Interviewer: How does a binder grip a helical surface where aromatic and aliphatic side chains lie among charges of both signs? That is the problem this site on a bacterial GatB/YqeY domain-containing protein poses for a 74-residue minibinder.

The target is: MSLTTRIEQDYIAAYKAKDALRLGVLRLLKTAAKNLQVELMRPVTDEELATVVQKQAKQRQDSIEQFTAANRPDLAEKEAAELSILKDYLPEPLSEEELAAAIDAAIAALGVTNMSGMGKVIQSVMGDYKGRVDGKAVSAAVKARLS

The starting binder is: SEKEQKNKVIAIELRTTKEKYQYLPGFAELEVLIETGLKMLELGEDAEEMLKEVKETADRLSKEYDKRKKKRNQ

This is the structural model for those sequences.
């Protein structure tokens, strides 16, 4: 089942269940996906749609930080609830063990032995695990293994 | 101050709403209200009533969207 179809089915289910929070999140995903489809003049791929989800999740993360800094944890909590819903549509991130194994495999495959090859390792891992890894976490873990 | 903190929170709510709703059908109406509220805050004016109007408009547009999609699915 495509990500698009899953989001549509979940939107209808949320409407029937009167789940206002989930309905609102999925409505905004559907409208962003439609905008992207119109721009591309073709159906969006699951990868492209996952990128849309990632962007909206980042928007919620940024809002959580802003409301928290403004001493409004009540507003931050609402944003966190929306973020939790968005995470249902993201691929599961690599565990620390999985990330370490991926970095070791990339180092071995590329023949990298020192910090001069750090960029190649990072690029390889980011490409192979698109949407499942955080760039800052990958960079830090690669640096730790090559230094 | 409490007024500066309140205005900071209102500004965050207006910007957050803009980012979330930018692709919703009818957003142009909502965008006018949001930008007016942000301008009022830049001028040091209270934007609480504008924020309320923004939230009400966003809710109305959302309900209109749902009605159109429900009707087509029936």
């Amino acid at each position: 089942m495509s990500l698009t179809t899953r989001i549509e089915q979940d939107y209808i289910a949320a409407y029937k269940a009167k789940d206002a929070l989930r309905l609102g999140v999925l409505r905004l995903l559907k409208t962003a996906a439609k905008n992207l489809q119109v721009e591309l003049m073709r159906p969006v791929t699951d990868e492209e749609l996952a990128t849309v989800v990632q962007k909206q999740a980042k928007q919620r993360q940024d809002s959580i930080e802003q409301f928290t800094a403004a001493n409004r944890p009540d507003l931050a909590e609402k944003e966190a609830a929306e973020l939790s819903i968005l995470k249902d549509y993201l691929p599961e991130p690599l565990s620390e063990e999985e990330l370490a194994a991926a970095i070791d495999a990339a180092i071995a495959a590329l023949g990298v032995t020192n910090m001069s090859g750090m960029g190649k390792v990072i690029q390889s891992v980011m490409g192979d695990y698109k949407g499942r890894v955080d760039g800052k976490a990958v960079s830090a873990a690669v640096k730790a293994r090559l230094s | 101050s409490e007024k500066e903190q309140k205005n900071k929170v209102i500004a965050i709510e207006l910007r957050t709403t803009k980012e979330k709703y930018q692709y919703l059908p009818g957003f142009a109406e909502l965008e006018v209200l949001i930008e007016t509220g942000l301008k009022m805050l830049e001028l040091g004016e209270d934007a609480e009533e504008m924020l309320k109007e923004v939230k009400e408009t966003a809710d109305r547009l959302s309900k209109e969207y749902d009605k159109r999609k429900k009707k087509r699915n029936q």

Designer: Every structure and change in binding here is computed, not measured. The binder engages mainly through helices 1 and 3 and the loop after helix 1.

Interviewer: The first step is p.Glu19Ser + p.Lys20Tyr + p.Asp66Phe. In helix 1, Glu19 grazes target Gln59, and Lys20 forms salt bridges with target Glu79 and Glu82. In helix 3, Asp66 pairs with target Arg27 and hydrogen-bonds to target Tyr11. Is this deleterious?

Designer: Yes, it is predicted to be severely deleterious. No reliable pose emerges, perhaps because salt bridges disappear from both helices.

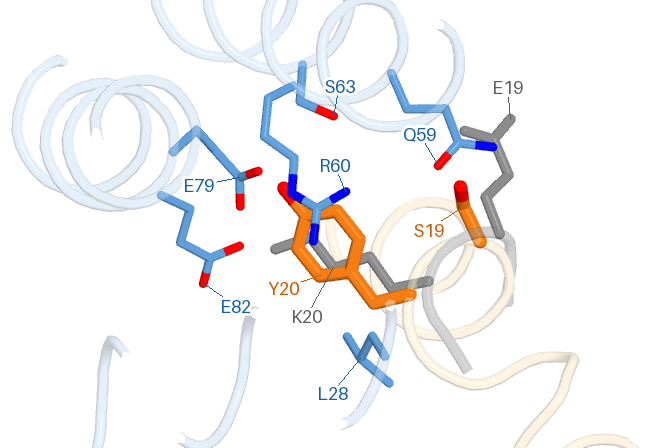
p.Lys20Tyr + p.Glu19Ser overlaid on the earlier pose, with old side chains gray, new ones orange, and target residues, including Gln59, Glu79 and Glu82, blue. The close-ups each come from a single predicted structure, whose polar contacts are dashed; the text goes by what most predictions agree on, which may be fewer bonds.

Interviewer: Evaluate p.Thr16Val + p.Lys20Arg + p.Gln22Leu, all in helix 1. Besides that bridging lysine, it replaces Thr16, which hydrogen-bonds to target Ser63, and Gln22, which brushes target Gln59.

Designer: Predicted affinity decreases sharply, and the binder's placement becomes uncertain. Arginine keeps the charge, so its shape or the other mutations may be responsible.

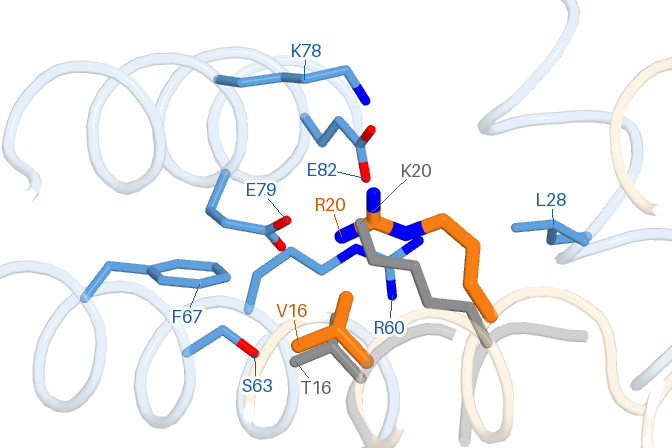
p.Lys20Arg + p.Thr16Val overlaid on the earlier pose, near target Ser63, Glu79 and Glu82.

Interviewer: Does p.Thr16Leu + p.Tyr23Met + p.Lys70Arg favour binding? Thr16 has that hydrogen bond, loop residue Tyr23 rests on target Thr31, Ala32 and Asn35, and Lys70 in helix 3 lies against target Tyr15.

Designer: It strongly disfavours modelled binding. Without a dependable pose, I cannot apportion the blame.

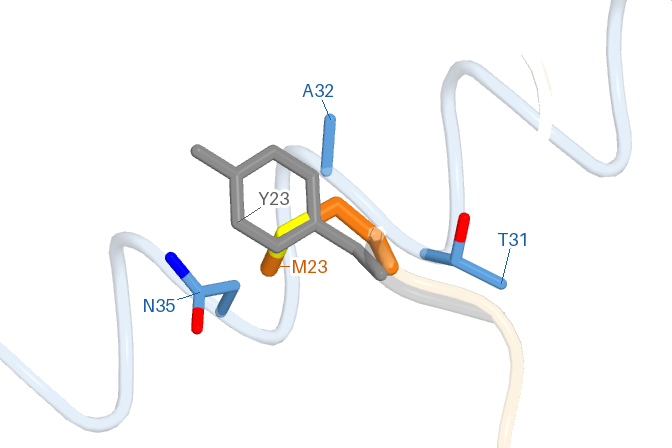
p.Tyr23Met overlaid on the earlier pose, near target Thr31, Ala32 and Asn35.

Interviewer: Does binding survive p.Glu19Leu alone, where the glutamate just reaches target Gln59?

Designer: Yes, and it is predicted to improve, making this the baseline. Leucine touches that glutamine just as lightly, so contacts don't explain the gain. Its preference for helices might contribute.

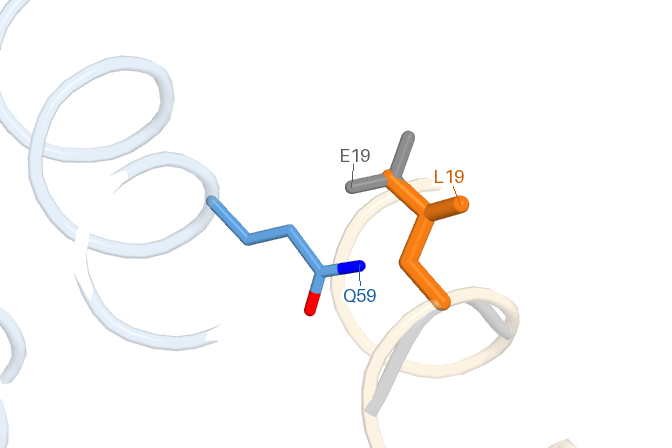
p.Glu19Leu beside target Gln59.

Interviewer: Is p.Tyr21Phe + p.Arg60Lys + p.Lys70Met deleterious? Tyr21 in helix 1 meets target Leu28, the binder's Arg60 in helix 3 has no lasting partner, and Lys70 meets target Tyr15.

Designer: No, it is highly advantageous in the prediction, and all three carry forward. The partners stay the same. Phe21 and Met70 plausibly suit a leucine and an aromatic ring better by shedding a hydroxyl and a charge, though no mutation is isolated.

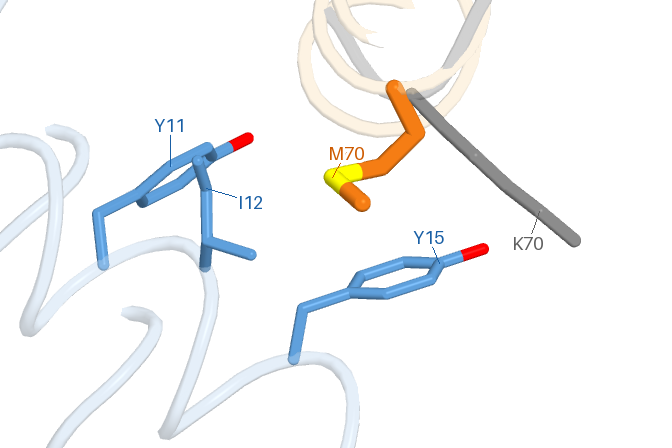
p.Lys70Met beside target Tyr11, Ile12 and Tyr15.

Interviewer: Evaluate p.Glu13Lys + p.Phe21Ala + p.Pro25His. Glu13 in helix 1 leans on target Phe67 and Leu75, Phe21 covers target Leu28, and loop residue Pro25 skims target Thr31.

Designer: Computed affinity drops steeply, leaving no trustworthy pose. Losing the ring and placing a positive charge near target Arg72 could both hurt.

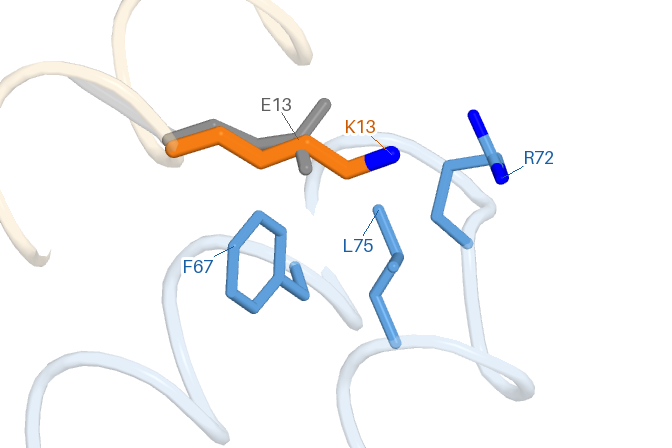
p.Glu13Lys overlaid on the earlier pose, near target Phe67, Arg72 and Leu75.

Interviewer: Does p.Tyr23Phe + p.Ser62Asn + p.Lys69Asp favour or disfavour binding? Tyr23 covers the patch around target Ala32. In helix 3, Ser62 hydrogen-bonds to target Arg27, and Lys69 grazes target Tyr11.

Designer: It does neither in the model, so the baseline stays. Phe23 keeps the patch and Asn62 the hydrogen bond, suggesting both are tolerated. Asp69 meets target Tyr11 and pairs with target Lys30, without evident net gain.

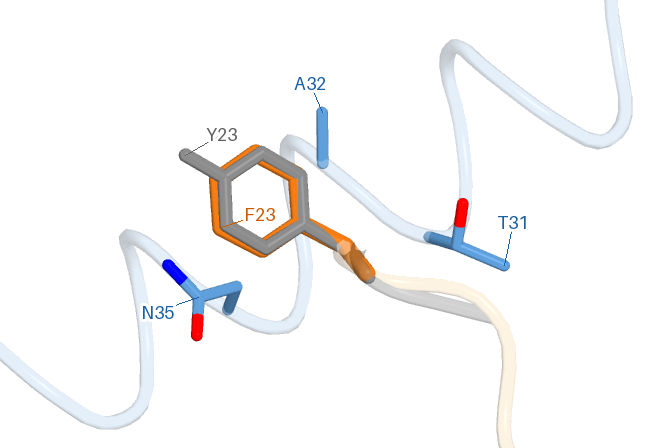
p.Tyr23Phe beside target Thr31, Ala32 and Asn35.

Interviewer: Does binding survive p.Ile12Leu + p.Ser62Val + p.Met70Leu intact? Ile12 in helix 1 sits against target Gln66 and Phe67, Ser62 bonds to target Arg27, and Met70 touches target Tyr15.

Designer: No, it is expected to weaken. Both leucines retain those partners, but valine's side chain cannot hydrogen-bond, a possible cause. Contacts also slip elsewhere, including binder Leu24 against target Arg27.

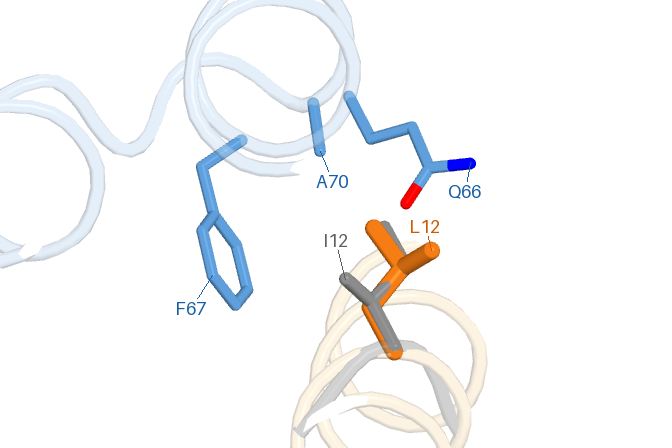
p.Ile12Leu beside target Gln66, Phe67 and Ala70.

Interviewer: Is p.Pro25Met + p.Ser62Leu + p.Lys69Asn deleterious? It alters that same serine, plus the light touches on target Thr31 and Tyr11.

Designer: Yes, the predicted loss is large. Asn69 settles against target Tyr11, Met25 finds no stable partner, and Leu62 touches target Arg27 without a hydrogen bond. That again suggests position 62 prefers a polar group.

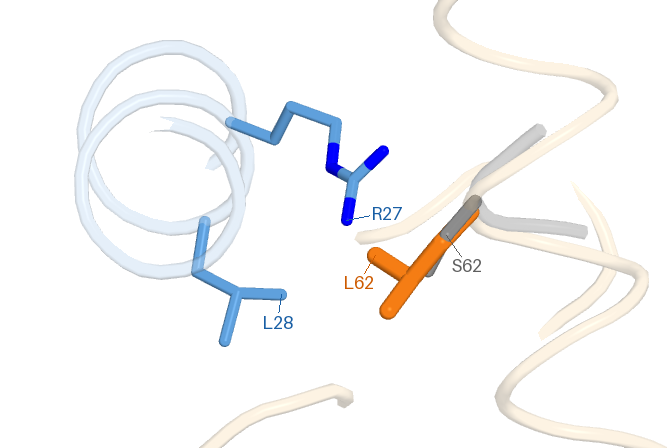
p.Ser62Leu beside target Arg27 and Leu28.

Interviewer: Evaluate p.Glu13Ser + p.Asp66Val + p.Asn73Arg. Glu13 contacts target Phe67 and Leu75, Asp66 holds target Tyr11 and Arg27, and Asn73 in helix 3 hydrogen-bonds to target Glu8.

Designer: Predicted affinity decreases greatly, with no convincing pose. Valine cannot reproduce aspartate's polar bonds, and serine offers less packing surface, so either may contribute.

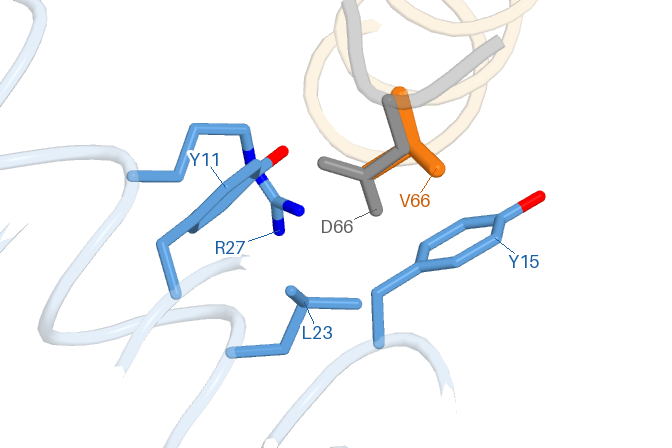
p.Asp66Val with target Tyr11, Tyr15, Leu23 and Arg27.

Interviewer: Comment on p.Ile12Val + p.Tyr23Trp + p.Asp66Leu. The old residues' target partners include Phe67, Ala32 and Arg27, respectively.

Designer: It heavily disfavours computed binding, and the pose is unresolved. Each hydrophobic replacement of Asp66 so far accompanies a collapse, suggesting its polar bonds matter, although other mutations always come along.

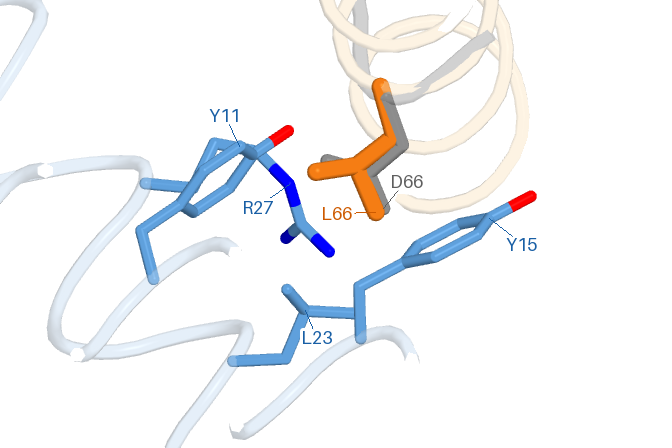
p.Asp66Leu overlaid on the earlier pose, near target Tyr11, Tyr15 and Arg27.

Interviewer: Does binding survive p.Glu13Gln + p.Leu24Met + p.Lys69Glu? Glu13 lies on target Phe67 and Leu75, loop residue Leu24 meets target Arg27, and Lys69 scarcely reaches target Tyr11.

Designer: Yes, and predicted binding improves, so this step becomes the baseline. Gln13 keeps its partners, while Met24 spans target Arg27, Leu28 and Thr31. Glu69 rests on target Tyr11 and forms a salt bridge with target Lys30, despite target Glu8 nearby. Broader packing and charge pairing may both help, though Asp69 makes that bridge in a neutral step.

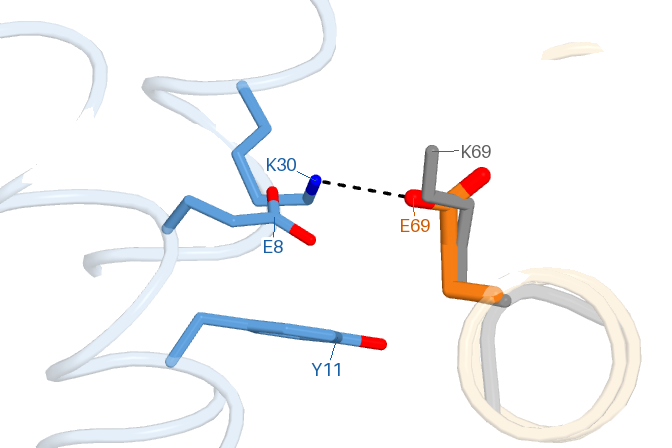
p.Lys69Glu beside target Glu8, Tyr11 and Lys30.

Interviewer: Is p.Val9Ser + p.Met24Phe + p.Glu69Arg deleterious? Val9 in helix 1 touches target Arg72, and the others make the contacts you just described.

Designer: Yes, severely so in the model, which gives no reliable placement. Arginine probably repels target Lys30, though the other mutations may add to the damage.

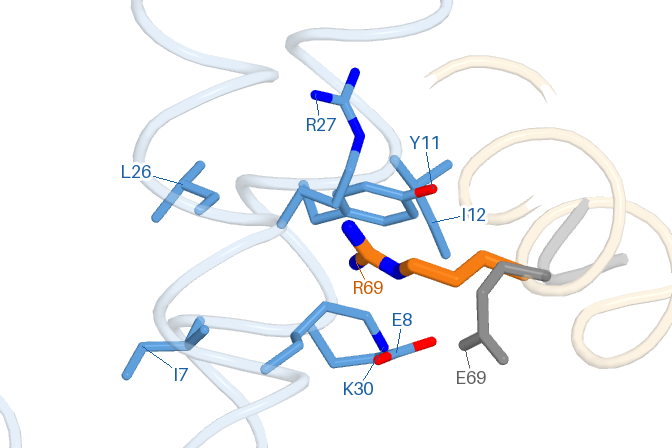
p.Glu69Arg overlaid on the earlier pose, near target Glu8, Tyr11 and Lys30.

Interviewer: Evaluate p.Pro25Phe + p.Glu69Phe + p.Gln74Asn. Pro25 brushes target Thr31, Glu69 pairs with target Lys30, and terminal Gln74 has no regular partner.

Designer: Expected affinity decreases. Phe69 lies against target Tyr11, Ile12 and Lys30, while Phe25 and Asn74 make no lasting contact. The added packing may not repay the lost charge pair or loop proline.

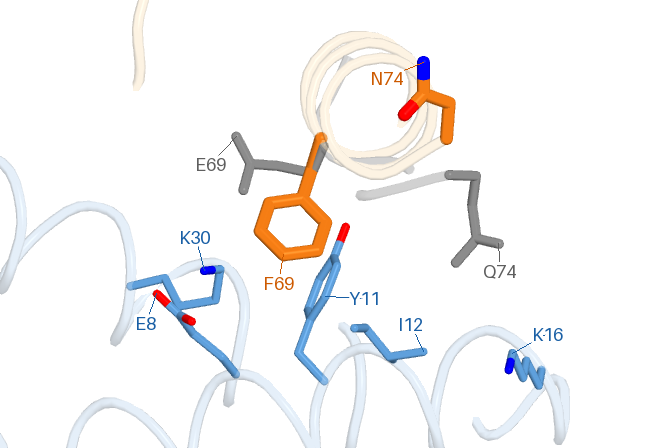
p.Glu69Phe + p.Gln74Asn with target Tyr11, Ile12 and Lys30.

Interviewer: Does p.Thr16Ile + p.Leu19Asn + p.Ser62Asn favour or disfavour binding? Thr16 and Ser62 hydrogen-bond to target Ser63 and Arg27, respectively, and Leu19 skims target Gln59.

Designer: Neither, by prediction, and the baseline stands. Asn62 keeps its bond and Asn19 remains peripheral. Ile16 presses on target Ser63 and Phe67, perhaps offsetting its lost hydrogen bond and binder Phe21's lost packing against target Leu28.

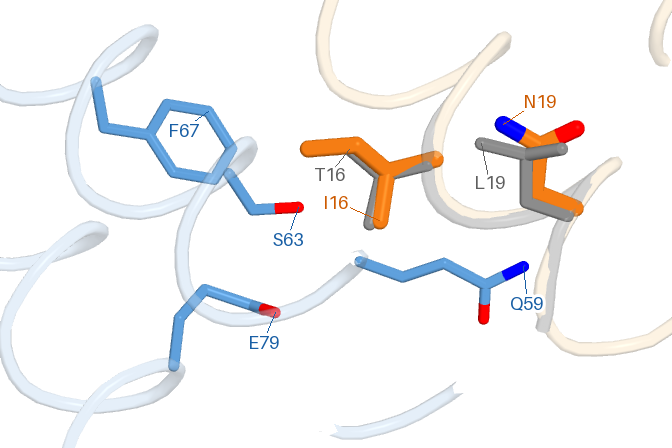
p.Thr16Ile + p.Leu19Asn beside target Gln59, Ser63 and Phe67.

Interviewer: Does binding survive p.Phe21Met + p.Met24Ala + p.Tyr65Ser intact? Phe21 and Met24 share target Leu28, while Tyr65 in helix 3 covers target Tyr11, Arg27, Lys30 and Thr31.

Designer: No, modelled binding weakens. All three replacements make only glancing contact, so lost packing is the likely cause.

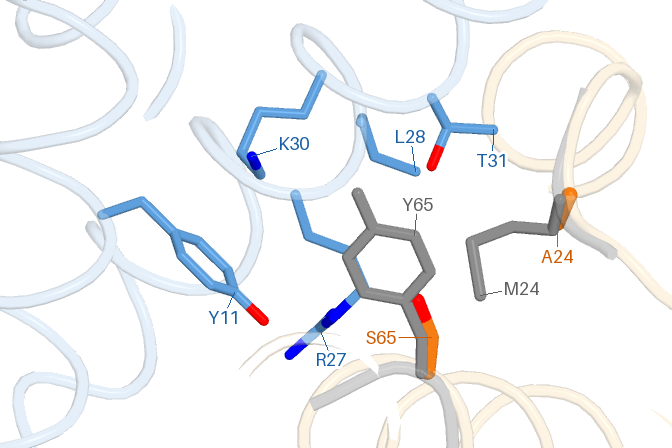
p.Tyr65Ser + p.Met24Ala beside target Tyr11, Arg27, Leu28 and Thr31.

Interviewer: Which design is best overall?

Designer: The one carrying p.Glu13Gln + p.Glu19Leu + p.Tyr21Phe + p.Leu24Met + p.Arg60Lys + p.Lys69Glu + p.Lys70Met. It has a confidently modelled interface and is predicted to bind far better than the start.

Its sequence is: SEKEQKNKVIAIQLRTTKLKFQYMPGFAELEVLIETGLKMLELGEDAEEMLKEVKETADKLSKEYDKREMKRNQ

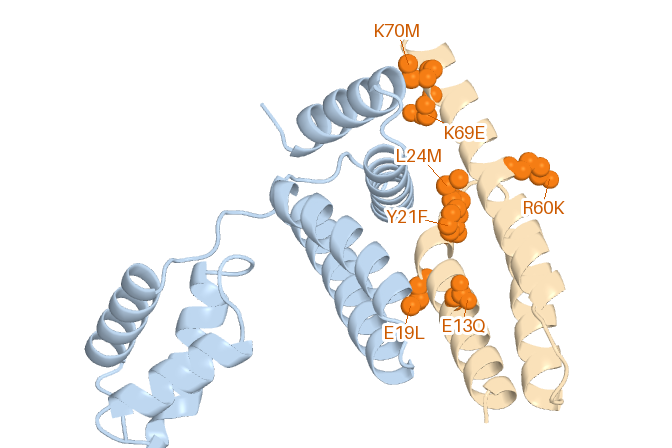
The whole final complex, with the target pale blue, the binder pale orange, and side chains that differ from the start as orange spheres.

Interviewer: What does this target want from a binder?

Designer: The predictions favour hydrophobic packing interspersed with matched charges, though most evidence comes from grouped mutations. For packing, binder Phe21 and Met24 cover target Leu28, Met70 meets target Tyr15, and aromatic rings at 23 and 65 flank target Thr31. Binder Ile12 and Gln13 lie against target Phe67, and leucine beats glutamate at peripheral position 19.

For polar contacts, they favour binder Lys20 facing target Glu79 and Glu82, Asp66 facing target Arg27 and Tyr11, Glu69 facing target Lys30, and a small hydrogen-bonding residue at 62. They argue against hydrophobic side chains at 62 or 66, arginine at 69, and shrinking the packing residues at 21, 24 and 65.